Interviewer: The target is a helix-turn-helix domain-containing protein from Deinococcus, possibly just one domain of it: MTGHVPDGVPSLLKVGEVSRVLNVSERRVKVWLERGALAHIQPTGRSGARLVTAEALAAFASHCGLPVDWGAVVLV

The starting binder is a nanobody, numbered sequentially along its chain: QVQLVETGGGLVQPGGSLRLSCAASGFSIEYLVVGWARQVPGKGLEWVSYIRDDGSTYYQDSVKGRFTISRDNAKSTVYLQMNSLKPEDTAVYYCATAPDESKLDTGGASWGQGTQVTVSS

Structure prediction before any mutation:
């Protein structure tokens, strides 16, 4: 039951979406990205947005015992 | 399911030392903030120390220089070394984890059951 990504969740999430889903600050998300704790890609090059797969986010949250609010992905 | 278990409390004379342990099961503390709070009789709950995943630390003024927080991510355990103990350190000590230190005071923290520390002549 853990680690499952519901239908309707984008396959790739921006820092702001990760921040809302985990209910942590964007600063905290950026620290995890910079340290390699949370895997990410930059498909548009070094100046482009860092993106996290929904599966990587689910796995990270499960590993750390963090609750995930997938509904928050679509909120401001 | 996350679970935190504190151990290492007990009775000690003033000037003595104790080492508290907080073991996490069912999850990793590798990327979390872990802290110690204490319930001092008559004073409510107060934060003592926390350690971030990058190793940076915070200590309340009354314990600086006497207490040292550390983490062993391989054992999913955080330690609080308490030296030069004083009677005013007598309290129930609780371990807590959170994704961010701002969440330690809110509903985002996971808490242990507590361990009693008593410093008495």
């Amino acid at each position: 039951m853990t680690g499952h990504v519901p239908d309707g969740v984008p396959s790739l999430l921006k820092v702001g979406e990760v921040s809302r889903v985990l209910n942590v600050s964007e600063r905290r998300v950026k620290v995890w990205l910079e340290r390699g704790a949370l895997a990410h890609i930059q498909p548009t090059g070094r100046s482009g947005a860092r993106l996290v797969t929904a599966e990587a986010l689910a796995a990270f949250a499960s590993h750390c015992g963090l609750p995930v609010d997938w509904g928050a992905v679509v909120l401001v | 399911q996350v679970q935190l278990v504190e151990t290492g409390g007990g009775l000690v004379q003033p000037g003595g030392s104790l080492r508290l342990s907080c073991a996490a099961s069912g999850f990793s503390i590798e990327y979390l903030v872990v802290g110690w709070a204490r319930q001092v009789p008559g004073k409510g709950l107060e934060w003592v120390s926390y350690i971030r995943d990058d190793g940076s630390t915070y200590y309340q003024d009354s314990v600086k220089g006497r207490f040292t927080i550390s983490r062993d991510n391989a054992k999913s355990t955080v330690y609080l070394q308490m030296n030069s103990l004083k009677p005013e350190d007598t309290a129930v000590y609780y371990c807590a984890t959170a994704p961010d230190e701002s969440k330690l005071d809110t509903g985002g923290a996971s808490w242990g059951q507590g361990t009693q520390v008593t410093v008495s002549s």

Where do they meet?

Designer: The site on the target combines helix residues R28, W32, R35, F60, H63 and C64 with loop residues N23, V24, S25, A37, G65, L66 and P67. The binder reaches it with all three of its variable CDR loops. Nothing here is measured in a lab: structures and outcomes alike are computed predictions.

Interviewer: The first step is L32Y+K103Y. In the binder, L32 of CDR1 rests against target C64 and L66, and K103 of CDR3 against target N23. How do tyrosines fare?

Designer: The variant ranks lower than the start, and the prediction cannot place it reliably. A tyrosine may be too bulky for the leucine's spot, but either change could be responsible.

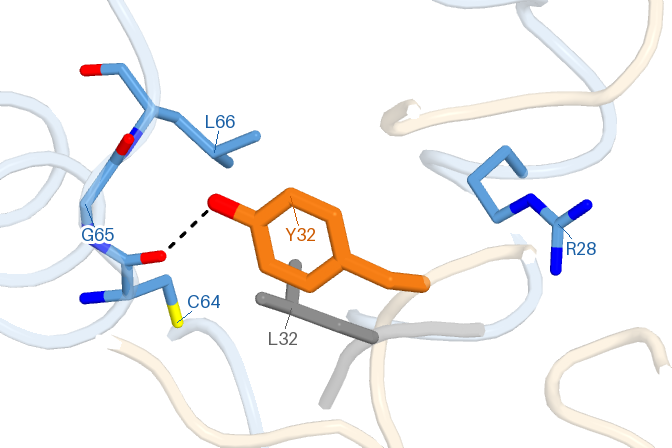
L32Y near target R28, C64, G65 and L66, with the old side chain gray, the new one orange and target residues blue. Throughout, dashed lines are the polar contacts of just the one model drawn; the text follows the consensus of the predictions, so the two can differ.

Interviewer: What about S28D+L32M? Binder S28, in CDR1, lies against target H63 and hydrogen-bonds to it, including backbone to backbone.

Designer: This also ranks lower, with no dependable binding geometry. Aspartate adds charge at a close polar contact, while methionine trades a branched side chain for a more flexible one. Their effects cannot be separated.

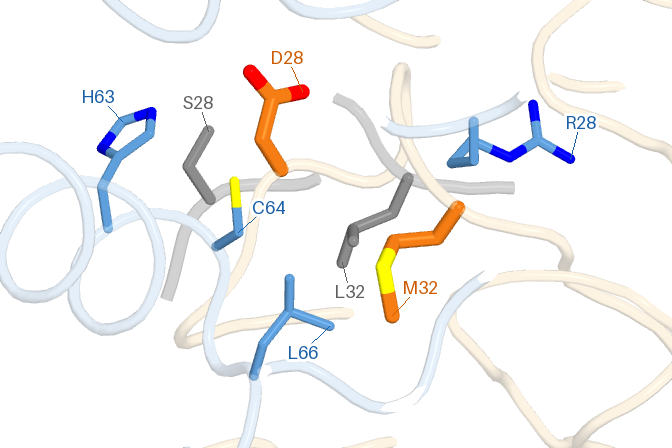
S28D+L32M near target R28, H63, C64 and L66.

Interviewer: Binder Y31, in CDR1, touches target W32, A37, F60, H63 and C64, and its backbone hydrogen-bonds to target R28 and W32. What does Y31S do?

Designer: The ranking holds about level, so the start remains the current lead. Serine keeps the backbone bonds and still meets W32 and F60, though it loses the rest. The backbone seems to do much of the work here.

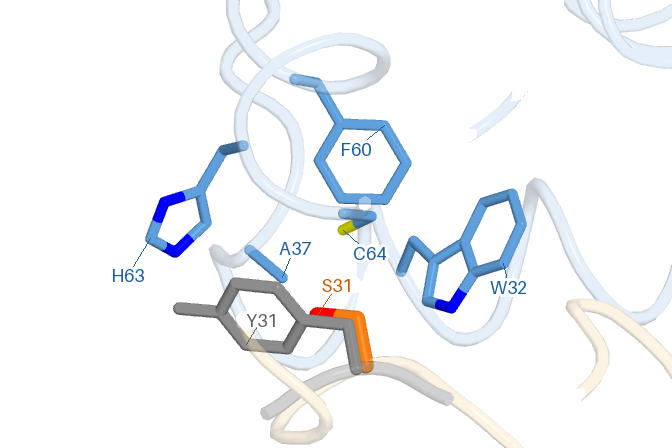
Y31S with target W32, A37, F60, H63 and C64.

Interviewer: And K103L, replacing the lysine that leans on target N23?

Designer: Again there is little difference, and the change is not kept. Leucine touches target V24 instead, perhaps exchanging one modest contact for another.

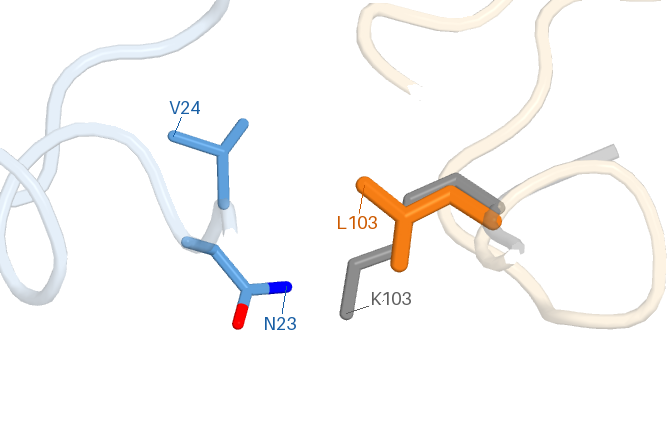
K103L beside target N23 and V24.

Interviewer: Y31W puts a larger ring where the tyrosine meets target W32, F60 and their neighbors. What happens?

Designer: It ranks higher and becomes the current lead. Tryptophan retains the backbone bonds and the contacts with W32, A37, F60 and C64, giving up H63 but reaching R35. Since serine matches tyrosine, the gain probably reflects how the broad indole fits this largely nonpolar patch, more than size alone.

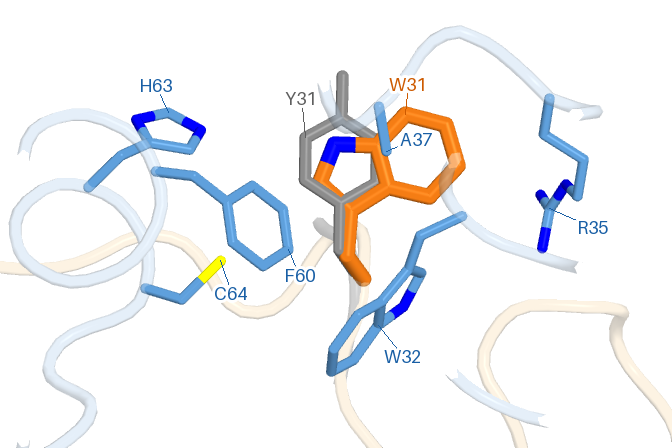
Y31W among target W32, R35, A37, F60, H63 and C64.

Interviewer: Binder D53, in CDR2, forms salt bridges with target R28 and R35, plus a backbone hydrogen bond to R35. How does D53W compare?

Designer: It comes out lower, without a trustworthy pose. Tryptophan cannot supply the negative charge that complements those arginines, and its bulk may also get in the way.

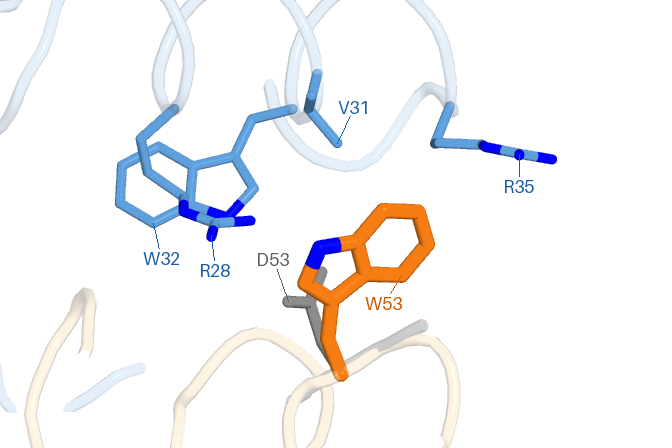
D53W near target R28, V31, W32 and R35.

Interviewer: Then V33D, at a CDR1 valine that only grazes target R28?

Designer: That ranks lower too, and the binder's placement becomes uncertain. An acid near arginine sounds attractive, and the contacts don't explain the result. The valine may help support the binder's own fold.

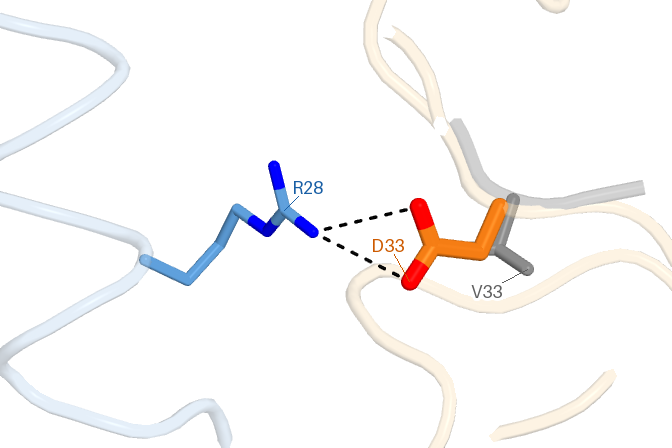
V33D beside target R28.

Interviewer: Next is D54S+D100Q+G108L. In the current lead, CDR2's D54 brushes target R35. In CDR3, D100 only skims target S25 and R28, and G108 has no lasting contact.

Designer: Together they rank higher, and all three are carried forward. Q100 lies against target V24 and R28 and hydrogen-bonds to the S25 backbone, L108 reaches N23 and P67, and S54 still only brushes R35. Binder D53 loses its backbone bond to R35, and K103 its packing against N23. The wider CDR3 footprint plausibly outweighs those losses, though no single change can take the credit.

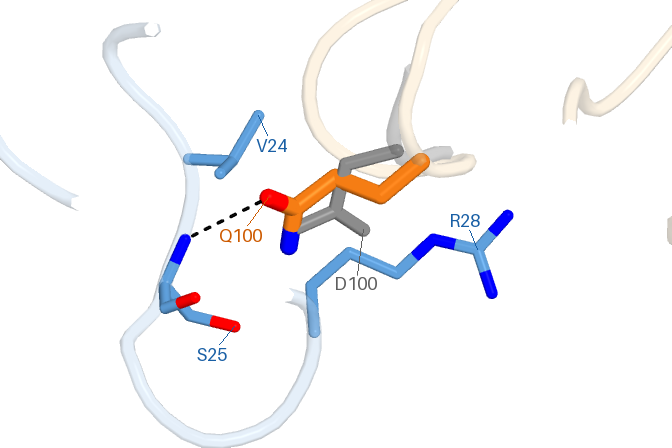
D100Q with target V24, S25 and R28.

Interviewer: What of L32E+D53E? Binder L32 now sits against target L66, and D53 still pairs with both arginines.

Designer: The ranking falls far lower, and no convincing pose emerges. Glutamate at 32 brings charge to a nonpolar contact. At 53 it preserves the charge but lengthens the side chain, which could misalign the salt bridges.

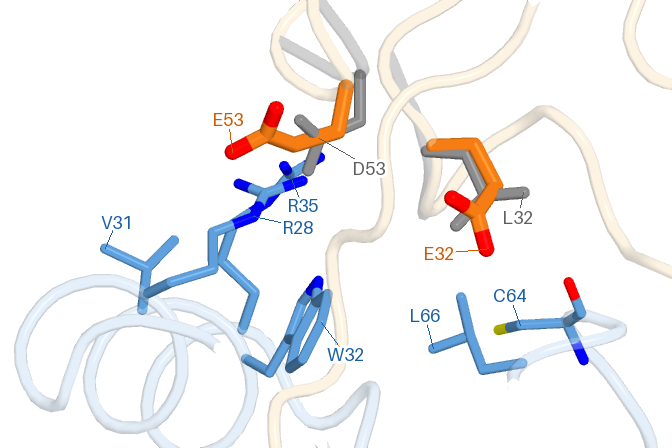
L32E+D53E laid onto the earlier design's pose, near target R28, V31, W32, R35, C64 and L66.

Interviewer: S28N+W31M+Q100L alters the serine at target H63, the tryptophan against target W32 and F60, and the glutamine bonded to target S25. How does it do?

Designer: Far lower than the current lead, with the binder's position unresolved. Methionine lacks the broad ring, leucine has no side-chain hydrogen bonding, and asparagine needs more room than serine. Any of these might contribute.

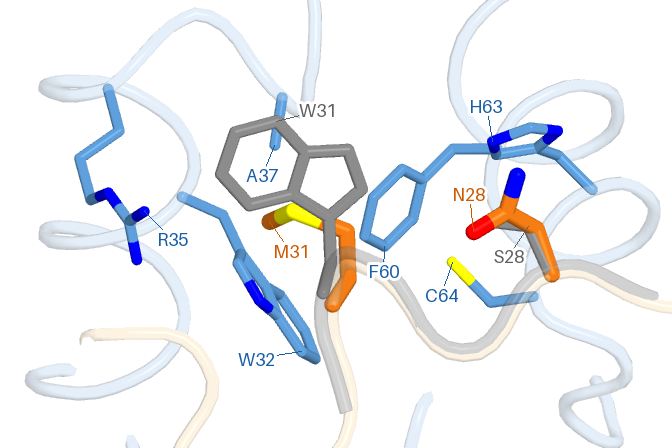
S28N and W31M laid onto the earlier design's pose, near target W32, R35, A37, F60, H63 and C64.

Interviewer: And F27L+D53E+K103L? Binder F27, in CDR1, covers target C64 and G65, D53 holds its salt bridges, and K103 now hydrogen-bonds to target N23, including its backbone.

Designer: This ranks far lower as well, and yields no reliable geometry. D53E recurs, which makes it a suspect without isolating it. Losing the phenyl ring could matter, as could losing hydrogen bonds that the lysine lacks in the starting design.

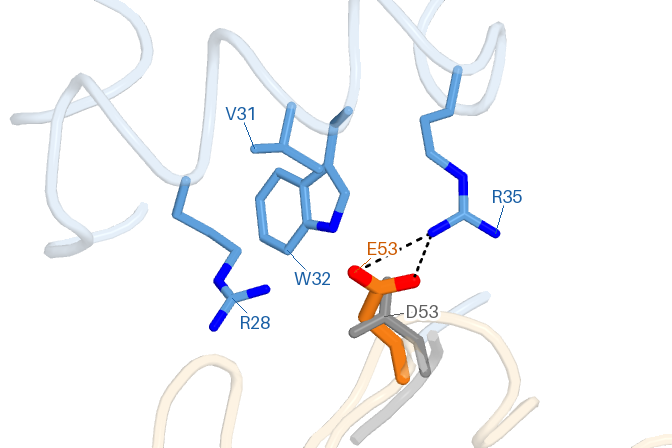
D53E near target R28, V31, W32 and R35.

Interviewer: L32W+V33D changes the leucine against target L66 and the valine at the edge of target R28. What is the result?

Designer: A far lower ranking, with no settled placement. V33D is already unfavorable alone, so the tryptophan's share is unclear, although it could crowd the space by L66.

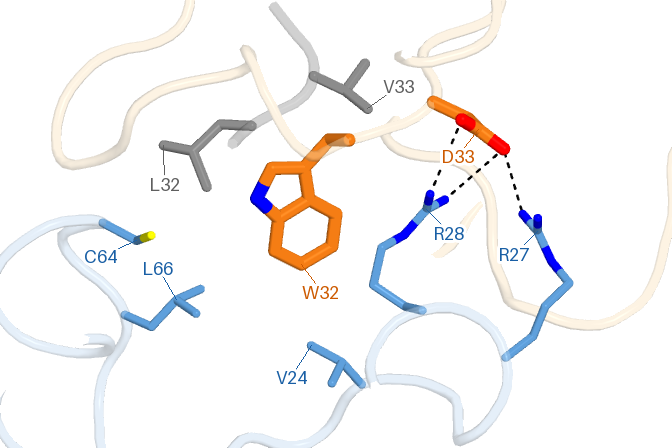
L32W+V33D near target V24, R27, R28, C64 and L66.

Interviewer: How about A98G+S102G, at two CDR3 positions with no consistent target contact?

Designer: The pair ranks higher and joins the current lead. Neither glycine makes steady contact, but other residues shift. Binder K103 nestles against target N23 again, while L108 leaves N23, settles against G65 and forms a backbone-to-backbone hydrogen bond with it. Glycine permits backbone angles that other residues disfavor, so the loop may fit the surface more easily.

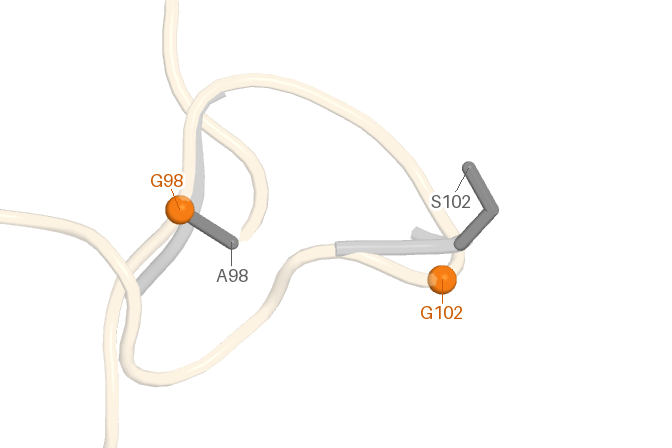
A98G+S102G, with no target residue close enough to be drawn.

Interviewer: Now L32G+Q100S. Binder L32 touches target C64 and L66, while Q100 spans target V24, S25 and R28.

Designer: That lands far lower, and the prediction finds no clear pose. Glycine removes the nonpolar side chain entirely, and serine is probably too short to reproduce the glutamine's contacts. Either loss could account for it.

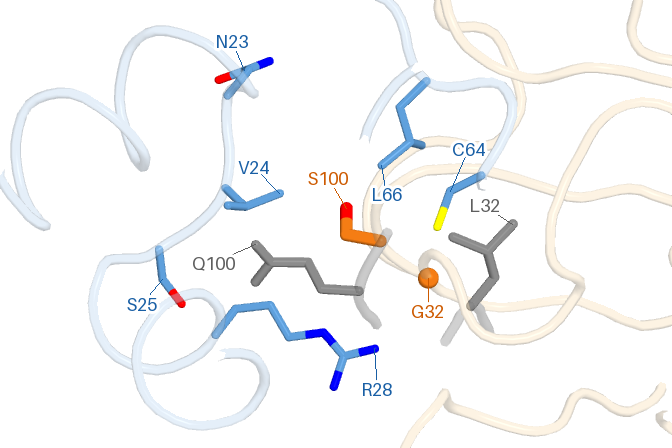
L32G+Q100S laid onto the earlier design's pose, near target N23, V24, S25, R28, C64 and L66.

Interviewer: What does F27L+S54G do, given the phenylalanine over target C64 and G65 and the serine's faint contact with target R35?

Designer: It ranks far lower, leaving the binding geometry in doubt. Both variants carrying F27L fare badly, suggesting that a flat ring suits this stretch. Still, F27L never appears alone, and glycine could loosen CDR2.

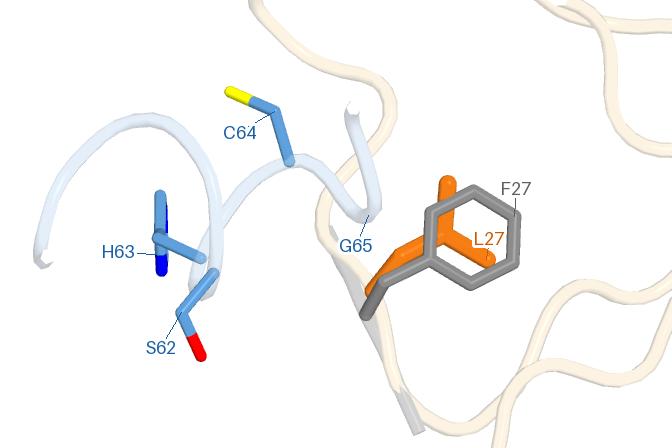
F27L near target S62, H63, C64 and G65.

Interviewer: K103I replaces the lysine that both touches and hydrogen-bonds to target N23. Where does that rank?

Designer: Far lower. Isoleucine makes no sustained target contact, and binder L108 loses both its packing and its backbone bond with G65. The earlier K103L is neutral, but in a design without the N23 hydrogen bonds. The lysine may have become an anchor for the revised CDR3, or isoleucine's branching near the backbone may distort the loop.

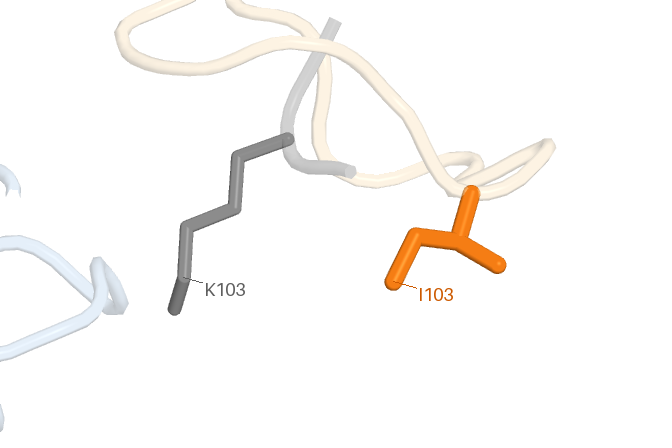
K103I with the old binder laid onto the new pose, and no target residue close enough to be drawn.

Interviewer: And L108V? That leucine lies along target G65, L66 and P67, with its backbone bonded to G65.

Designer: It ranks lower, so leucine stays. Valine keeps the backbone bond and touches G65 and P67, but no longer reaches L66. Leucine's extra length likely completes that nonpolar contact.

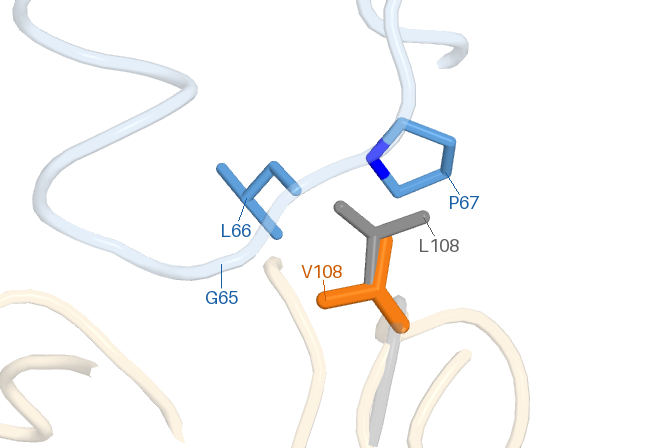
L108V with target G65, L66 and P67.

Interviewer: Which design is best overall?

Designer: The one carrying Y31W+D54S+A98G+D100Q+S102G+G108L. It ranks far higher than the start, although its predicted interface is only moderately confident. Its sequence is: QVQLVETGGGLVQPGGSLRLSCAASGFSIEWLVVGWARQVPGKGLEWVSYIRDSGSTYYQDSVKGRFTISRDNAKSTVYLQMNSLKPEDTAVYYCATGPQEGKLDTGLASWGQGTQVTVSS

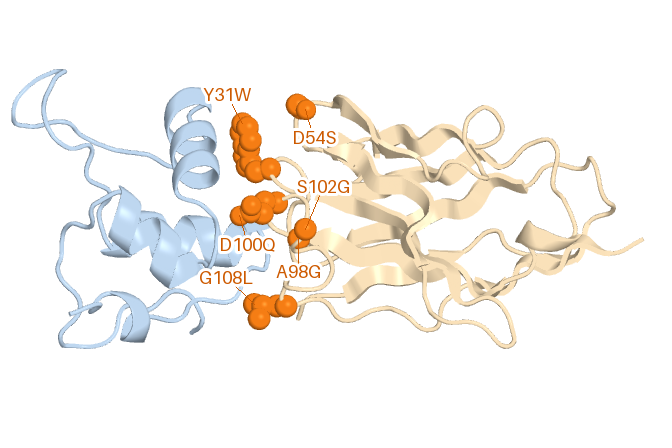
The whole final complex, with the target pale blue, the binder pale orange and side chains that differ from the start as orange spheres.

Interviewer: So what does this target want from a binder?

Designer: The predictions favor nonpolar coverage supported by well-placed polar contacts. In CDR1, that means tryptophan at 31 against target W32 and F60. It probably also means keeping F27 over target C64 and G65, S28 at H63, and L32 against C64 and L66, though those positions only change in combinations. In CDR2, they favor the short acid D53 facing target R28 and R35.

In CDR3, the unchanged P99 sits against target V24, W32 and L66. The favored loop adds glutamine at 100 for the S25 backbone, lysine at 103 for N23, and leucine at 108 along G65, L66 and P67, with the glycine pair at 98 and 102 apparently helping it fit.

The clearest things to avoid, according to the predictions, are tryptophan at 53, aspartate at 33, isoleucine at 103 and shortening 108 to valine. Every variant that replaces L32 or lengthens D53 to glutamate also ranks lower, so those changes deserve caution.